Client: A phenylalanine sits on a strand in the middle of the site, with both its ring and its backbone available to a binder. The target is a metallo-beta-lactamase domain-containing protein from Bacillales.

Target sequence: MRDGTENTFCAEMIKKEFGEQRNLTLIPPDITFKKQLELDLGEISCTIEHVGGDHARDSSVIFVREEKVLFLGDCLYPNLYNQYTVNATLLLLDQLQKYDADTYVLSHEEPLSKSEFHVYVNLLRSLCHLTWKTNGNRDRITTRLANQMGGELGPIEQMAIDCFVNGIQSSG

Starting minibinder: GLSATIRLVRPESNPERVLVIIFLKYKGKDGKRERLLIVQEVKKKDVKDLSPEDLIKYVLKKNGYDYKDFS

Predicted complex (target, then binder):
């Protein structure tokens, strides 16, 4: 099943009148890349990077430098077995945090601001640490995360804990 | 009207899926010129036989847009 829709880039008003163009002549052939590719689209440019993570081994992100937008696609989601793994998560987060973005676009949710992304990254990094330290013990992870956050955990935190616990149990 | 730039980008490791990047320039409902960038991962087999216009329609629909709003 493929449901990894990318969210739209925010429209900008352009005061200049565009010429009359109906030039959709041919779909170009695929551009392939190993690790990273730079594309020039005229008014904007894109850096496309192959990233890790648990969702898929072939995830890519797209950074639009002029707009400071990072398209994440589905790369932060767990795999189809609802698993996160510590090493894949840490590697992915290191790859994502190198981009100087103001807006982070997800496939199925509202875009995140820089501060919202930082909060989520910190949650995932904390869960990586707790999962490693407790050897995936759900009750100890849950209690320690709740203490760190100063209260009851919401659905996002609980889902993420479940995914990391699932990841340890299956990787053994 | 509508001006569209389409790029199909794929990591070498995955021959079955492609990122469709569509950069649209169009006239908005208030008469002002607007831009929209859409990035959509698709299975290559689902799009390989589409015309450019049909590819744009397919990607717009997946993102909750109606092609008529851009023409």
């Amino acid at each position: 099943m493929r449901d990894g829709t990318e969210n739209t880039f925010c429209a900008e008003m352009i005061k200049k009148e565009f010429g009359e163009q109906r030039n959709l002549t041919l779909i170009p052939p695929d551009i392939t890349f190993k690790k990273q590719l730079e594309l020039d689209l005229g008014e904007i440019s894109c850096t496309i990077e192959h990233v890790g993570g648990d969702h898929a081994r072939d995830s890519s992100v797209i950074f639009v430098r002029e707009e400071k937008v990072l398209f994440l696609g589905d790369c932060l989601y767990p795999n189809l077995y609802n698993q996160y793994t510590v090493n894949a998560t840490l590697l992915l987060l290191d790859q994502l945090q190198k981009y100087d973005a103001d807006t982070y676009v997800l496939s199925h949710e509202e875009p995140l601001s820089k501060s919202e992304f930082h909060v989520y990254v910190n949650l995932l990094r904390s869960l990586c640490h707790l999962t490693w330290k407790t050897n995936g013990n759900r009750d100890r992870i849950t209690t320690r995360l709740a203490n760190q956050m100063g209260g009851e955990l919401g659905p996002i935190e609980q889902m993420a804990i479940d995914c990391f616990v699932n990841g340890i149990q299956s990787s053994g | 009207g509508l001006s569209a730039t389409i790029r199909l980008v794929r990591p070498e490791s995955n021959p079955e899926r492609v990122l469709v990047i569509i950069f649209l320039k169009y006239k908005g409902k208030d008469g002002k010129r607007e831009r929209l960038l859409i990035v959509q991962e698709v299975k290559k087999k689902d799009v390989k036989d589409l015309s450019p216009e049909d590819l744009i329609k397919y990607v717009l629909k997946k993102n909750g847009y109606d092609y008529k709003d851009f023409s």

How do they fit together?

Consultant: That residue is target F33. The binder's first strand pairs with the backbone of target I31 and F33, while its next two strands cover the hydrophobic target residues I44, I48, I62, V64 and F71. Acidic target residues line the rim. All structures here, and all verdicts on stronger, weaker or unchanged binding, are computed rather than measured.

Client: The first round is R7Y/Y26L. Binder R7 lies against target L39 and L41, while Y26 has no stable contact.

Consultant: It ranks worse, so the start remains the working design. Y7 adds target P29 and I31, but the binder shifts and K25 loses its salt bridge to target E43. The ring may pull the sheet out of place, though Y26L could also matter.

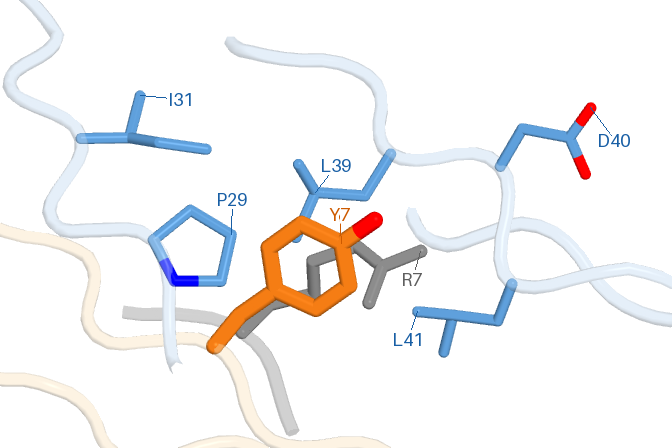
R7Y beside target P29, I31, L39 and L41, with the old side chain gray, the new one orange and target residues blue. The close-ups each come from a single predicted structure, whose polar contacts are dashed; the text goes by what most predictions agree on, which may be fewer bonds.

Client: What about S3D/N14S/L37V? S3 has no regular partner, N14 hydrogen-bonds to target D58, and L37 covers target I44, V64 and F71.

Consultant: This outperforms the start in silico and becomes the working design. S14 and V37 keep the same partners, and in a shifted pose binder I6 meets target P28. Smaller side chains may let the sheet settle, but no single mutation can be credited.

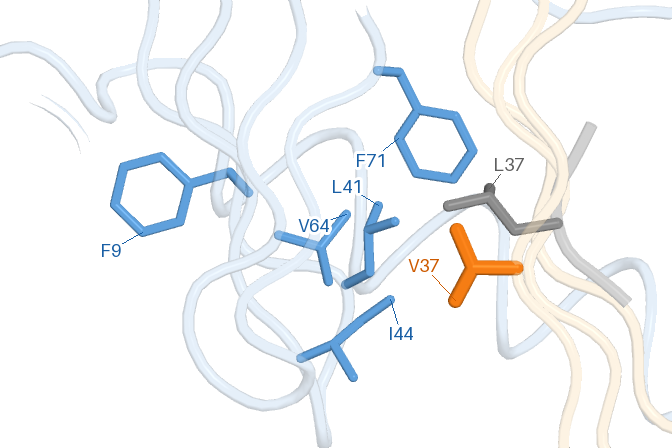
L37V among target I44, V64 and F71.

Client: And A4K/R7K/L55T? A4 grazes target F18, R7 now rests on target I14, L39 and L41, and L55 on target I27.

Consultant: It is far inferior by the score and is dropped. No reliable complex emerges, so the cause is uncertain. Lysine keeps arginine's charge but may not reproduce its packing.

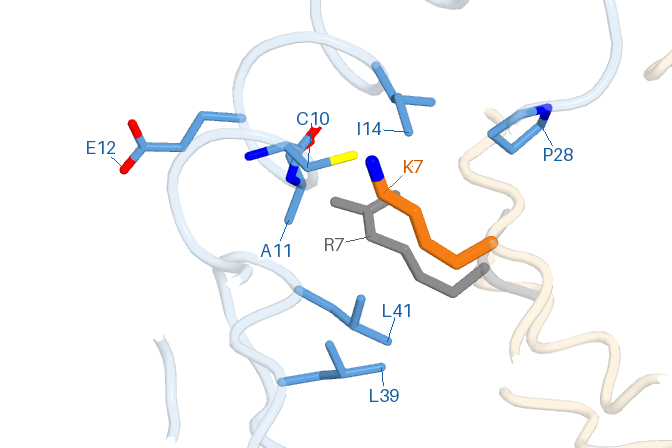
R7K, laid onto the earlier pose, near target I14, L39 and L41.

Client: In A4E/E12P, the same alanine changes along with binder E12, which touches target K34 and pairs with the backbone of target F33.

Consultant: That is expected to hurt badly, and the binder cannot be placed with confidence. Proline lacks an amide hydrogen and restricts the backbone, so it plausibly disrupts the strand pairing.

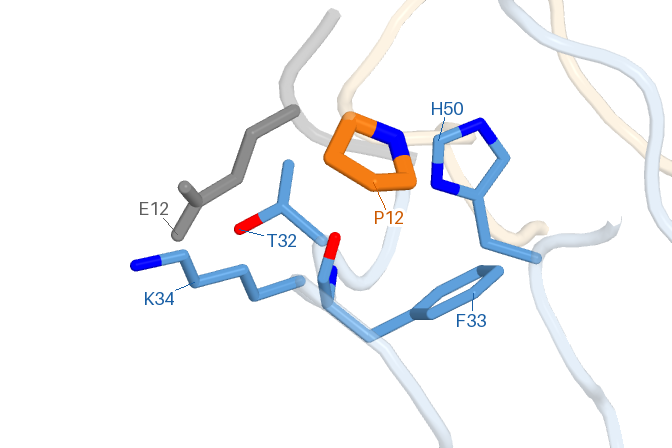
E12P, laid onto the earlier pose, by target T32, F33 and K34.

Client: How does R10Y/F23I/K44S fare? R10 and K44 both form salt bridges with target D30, R10 also pairs with the target strand, and F23 covers target L41, E43 and I44.

Consultant: It ranks far worse, without a trustworthy pose. Removing both positive charges from around target D30 is a likely cause, perhaps compounded by the lost ring at 23.

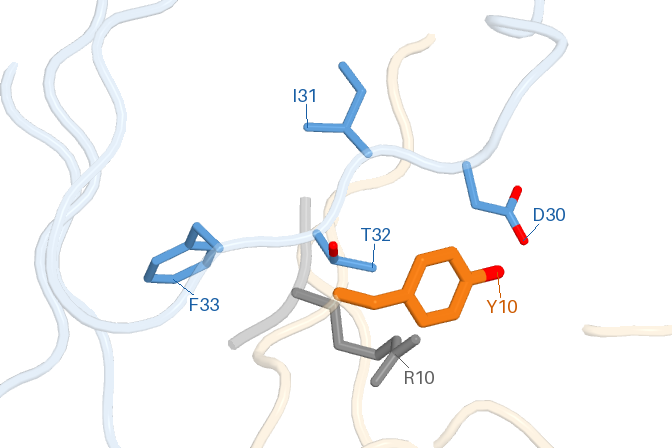
R10Y alongside target D30, I31, T32 and F33.

Client: Next is P11K/L50W. P11 sits against target F33, and L50 only brushes target I27.

Consultant: The pair underperforms in silico and is set aside. K11 keeps target F33 and gains a salt bridge and hydrogen bond to target D58, while W50 finds no lasting contact. The pose shifts, and packing on target T25 and I62 is reduced, which may outweigh the new bonds.

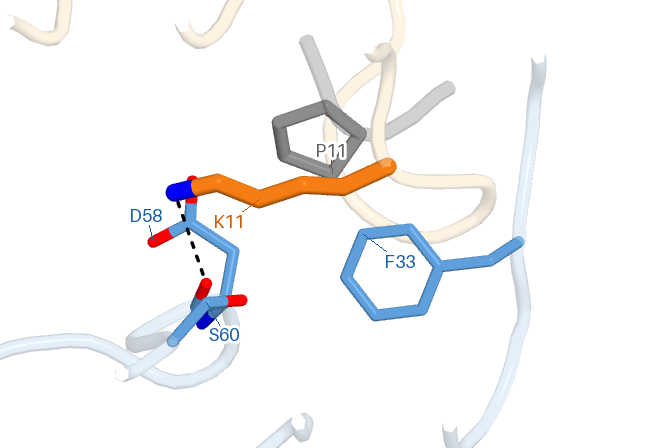
P11K with target F33, D58 and S60.

Client: What of K25I/L55V? K25 forms the salt bridge to target E43, and L55 touches target I27.

Consultant: The ranking is about level, and the working design stays as it is. V55 still reaches target I27. I25 hardly meets target E43, but binder R33 takes up a salt bridge there, which may compensate.

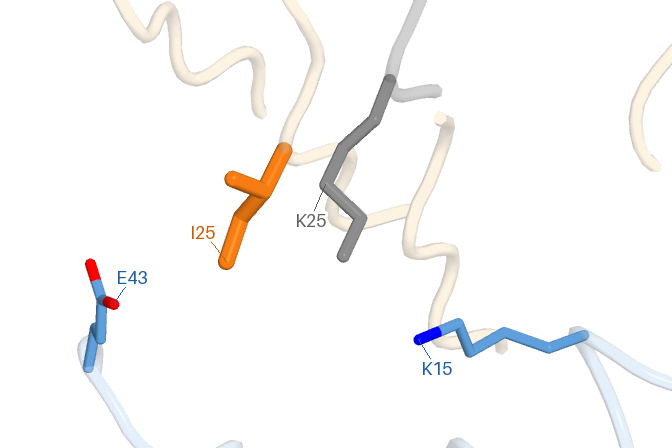
K25I near target K15 and E43.

Client: Then V9I/K44N? V9 nestles against target L37 and I48, and K44 pairs with target D30.

Consultant: By the score it is much inferior, and no dependable pose results. The extra methyl group may crowd a snug site, or the lost charge may be responsible. This round cannot separate them.

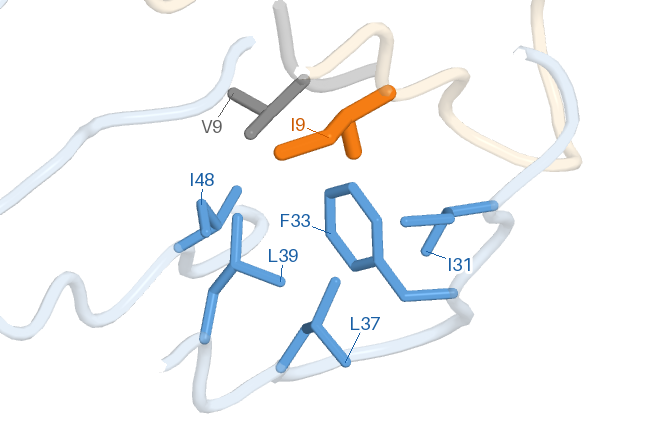
V9I among target F33, L37, L39 and I48.

Client: F23L/K25R changes the ring lying on target L41, E43 and I44, and the lysine paired with E43.

Consultant: It ranks worse and is not kept. R25 preserves the salt bridge, while L23 holds target L41 and I44 but no longer E43. That suggests leucine covers this edge less well than a broad ring.

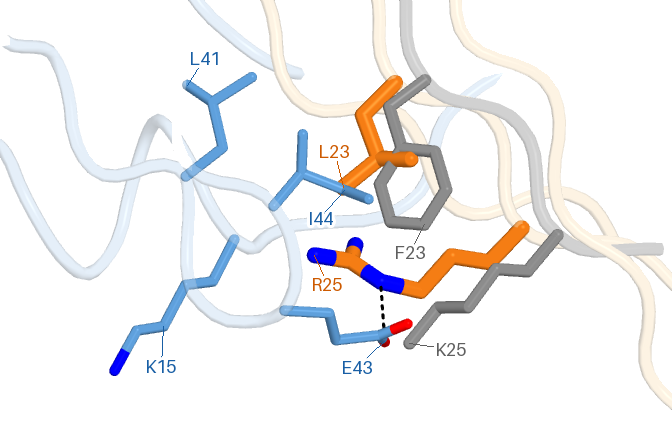
F23L/K25R facing target L41, E43 and I44.

Client: And K25H/V39Q? Besides that lysine, it alters V39, which contacts target I62 and F71.

Consultant: Predicted binding suffers greatly, with no credible placement. Since an earlier round tolerates losing K25, suspicion falls on Q39, whose polar amide would face a hydrophobic surface.

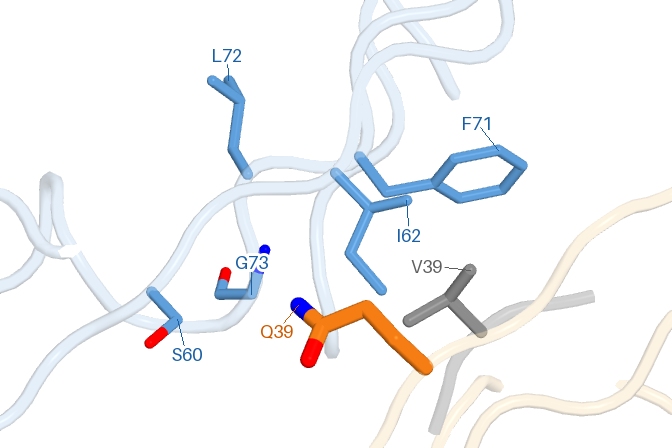
V39Q near target S60, I62 and F71.

Client: How about R10M/I21Y? R10 holds target D30 and the target strand, and I21 lies on target I48 and I62.

Consultant: It underperforms severely in silico, leaving the pose unresolved. Methionine cannot form the salt bridge, and tyrosine may be too large for the middle of the hydrophobic patch.

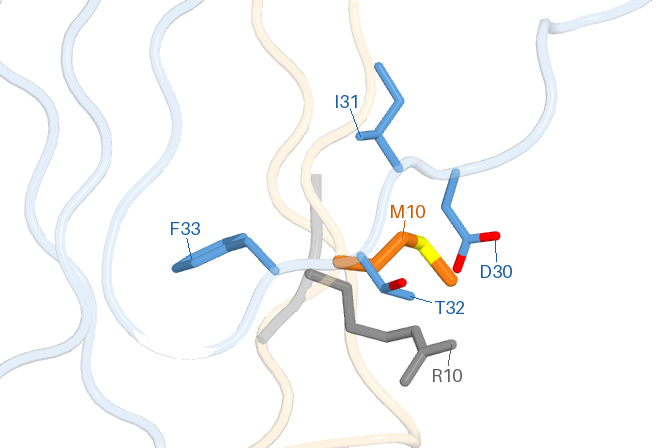
R10M, laid onto the earlier pose, beside target D30 through F33.

Client: L8W/R10W changes that arginine again, plus L8, which touches target I27 and P28 and pairs with the backbone of target I31.

Consultant: This ranks far below the working design, and its contacts cannot be read reliably. Two bulky indoles may obstruct strand pairing, on top of the missing charge.

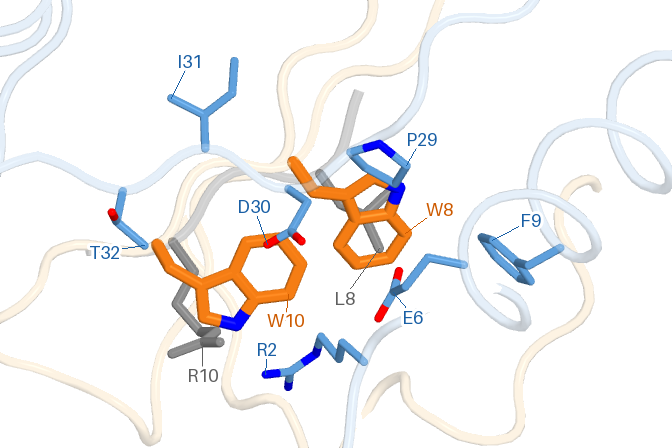
L8W/R10W with target P29, D30, I31 and T32.

Client: What happens with A4V/L8I? It replaces the same leucine and the alanine that skims target F18.

Consultant: It is expected to hurt a great deal. The binder moves, with V4 making backbone hydrogen bonds to target N23 and T25, while I8 loses the bond to target I31. New pairing at the strand's start apparently comes at the expense of its centre.

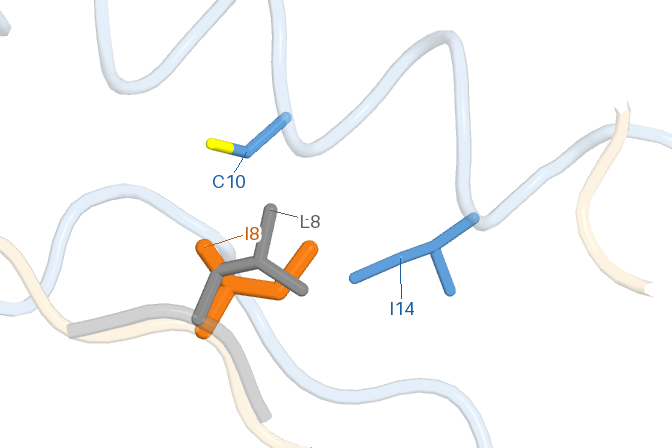
L8I near target C10 and I14, with the old binder laid onto the new pose.

Client: And T5L/R7D/K44I? T5 scarcely reaches target L41, R7 lies across target I14, L39 and L41, and K44 pairs with target D30.

Consultant: It is far inferior by the score, with no convincing complex. Aspartate probably cannot replace arginine's long stem against hydrophobic residues, and isoleucine offers target D30 no charge.

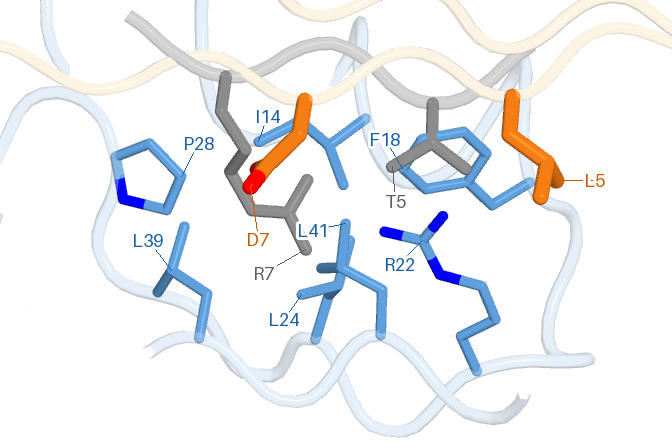
T5L/R7D among target I14, F18, L39 and L41.

Client: Next comes D3T/L55Y. D3 has no persistent contact, and L55 leans on target I27.

Consultant: The variant ranks much worse. T3 meets target E17 in a shifted pose, but Y55 loses target I27. With valine tolerated and threonine part of a poor variant, position 55 seems to suit a modest aliphatic side chain.

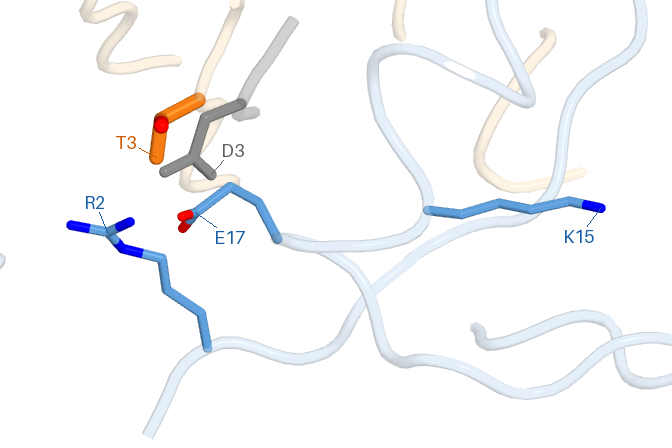
D3T near target R2, K15 and E17.

Client: What about L2Y/S13L? L2 has no settled partner, and S13 lightly touches target H50, R57 and D58.

Consultant: It is superior by the score, so both mutations join the working design. Y2 still has no steady partner, and L13 only grazes the same residues. The contacts do not explain the gain.

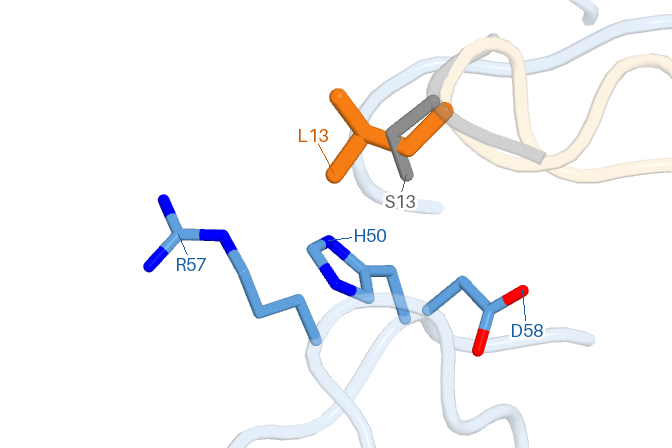
S13L beside target H50, R57 and D58.

Client: And R10Q/E12F? Both positions pair with the target strand. R10 also bridges to target D30, and E12 touches target K34.

Consultant: It underperforms heavily in silico and is discarded. The backbone bonds survive and F12 lies on target T32 and K34, but the pose shifts and neither Q10 nor K44 forms a salt bridge with target D30. Strand pairing alone appears insufficient.

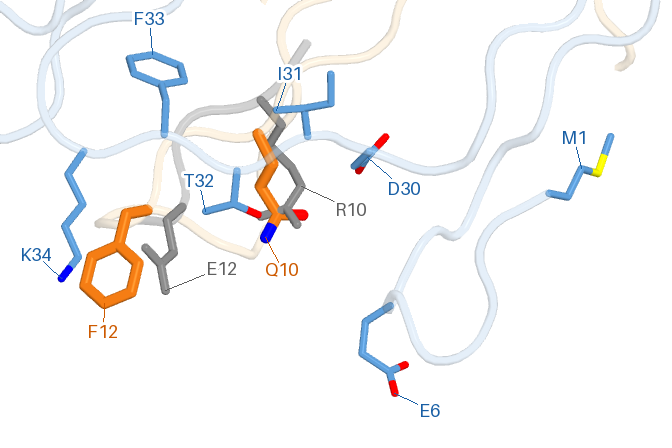
R10Q/E12F along target D30 through K34.

Client: How does P11N/L19Y do? P11 rests on target F33, and L19 on target I62.

Consultant: It is expected to help and is carried forward. Both keep those partners, while N11 hydrogen-bonds to the backbone of target K34 and Y19 to that of target S60. Binder R10 gains a bond to target T32, though I21 loses target I62 and V37 loses target F71. Adding polar bonds while retaining local packing probably accounts for the pair's benefit.

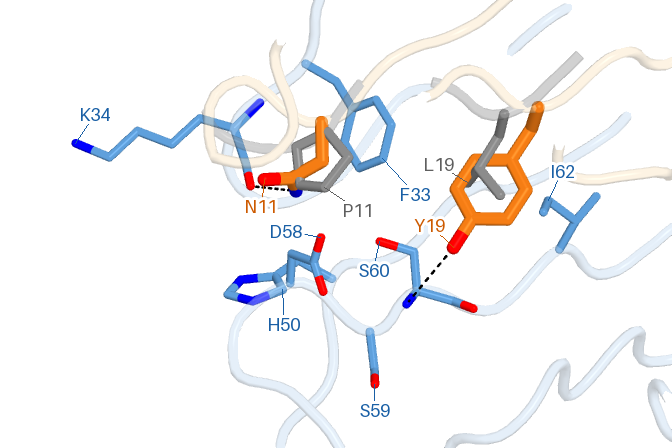
P11N/L19Y with target F33, K34, S60 and I62.

Client: Which design is best overall?

Consultant: The one carrying L2Y/S3D/P11N/S13L/N14S/L19Y/L37V. It ranks far better than the start, and its interface is confidently predicted.

Final sequence: GYDATIRLVRNELSPERVYVIIFLKYKGKDGKRERLVIVQEVKKKDVKDLSPEDLIKYVLKKNGYDYKDFS

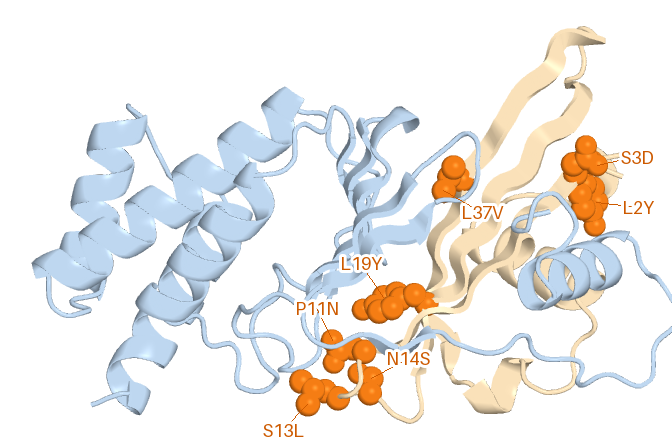
The final complex, with the target pale blue, the binder pale orange and side chains that differ from the start as orange spheres.

Client: So what does this target want from a binder?

Consultant: The predictions favor a strand whose backbone, at binder positions 8, 10 and 12, pairs with target I31 and F33, with R10 and K44 supplying positive charge to target D30. Every variant replacing either ranks far worse, although each carries other mutations too. Binder K25 and R35 meet target E43, but K25 looks replaceable.

Across the hydrophobic face, they favor compact aliphatic side chains at binder positions 9, 21, 37 and 39, leucine at 8, a ring at 23 and arginine's long stem at 7. At the margin, they favor side chains such as binder N11 and Y19 that both pack and hydrogen-bond to the target backbone.

Because the mutations come in groups, the warnings are inferences: avoid proline at binder position 12, bulky rings at 8, 10, 21 or 55, polar groups against target I62 and F71, and new peripheral contacts that draw the binder away from its central strand pairing.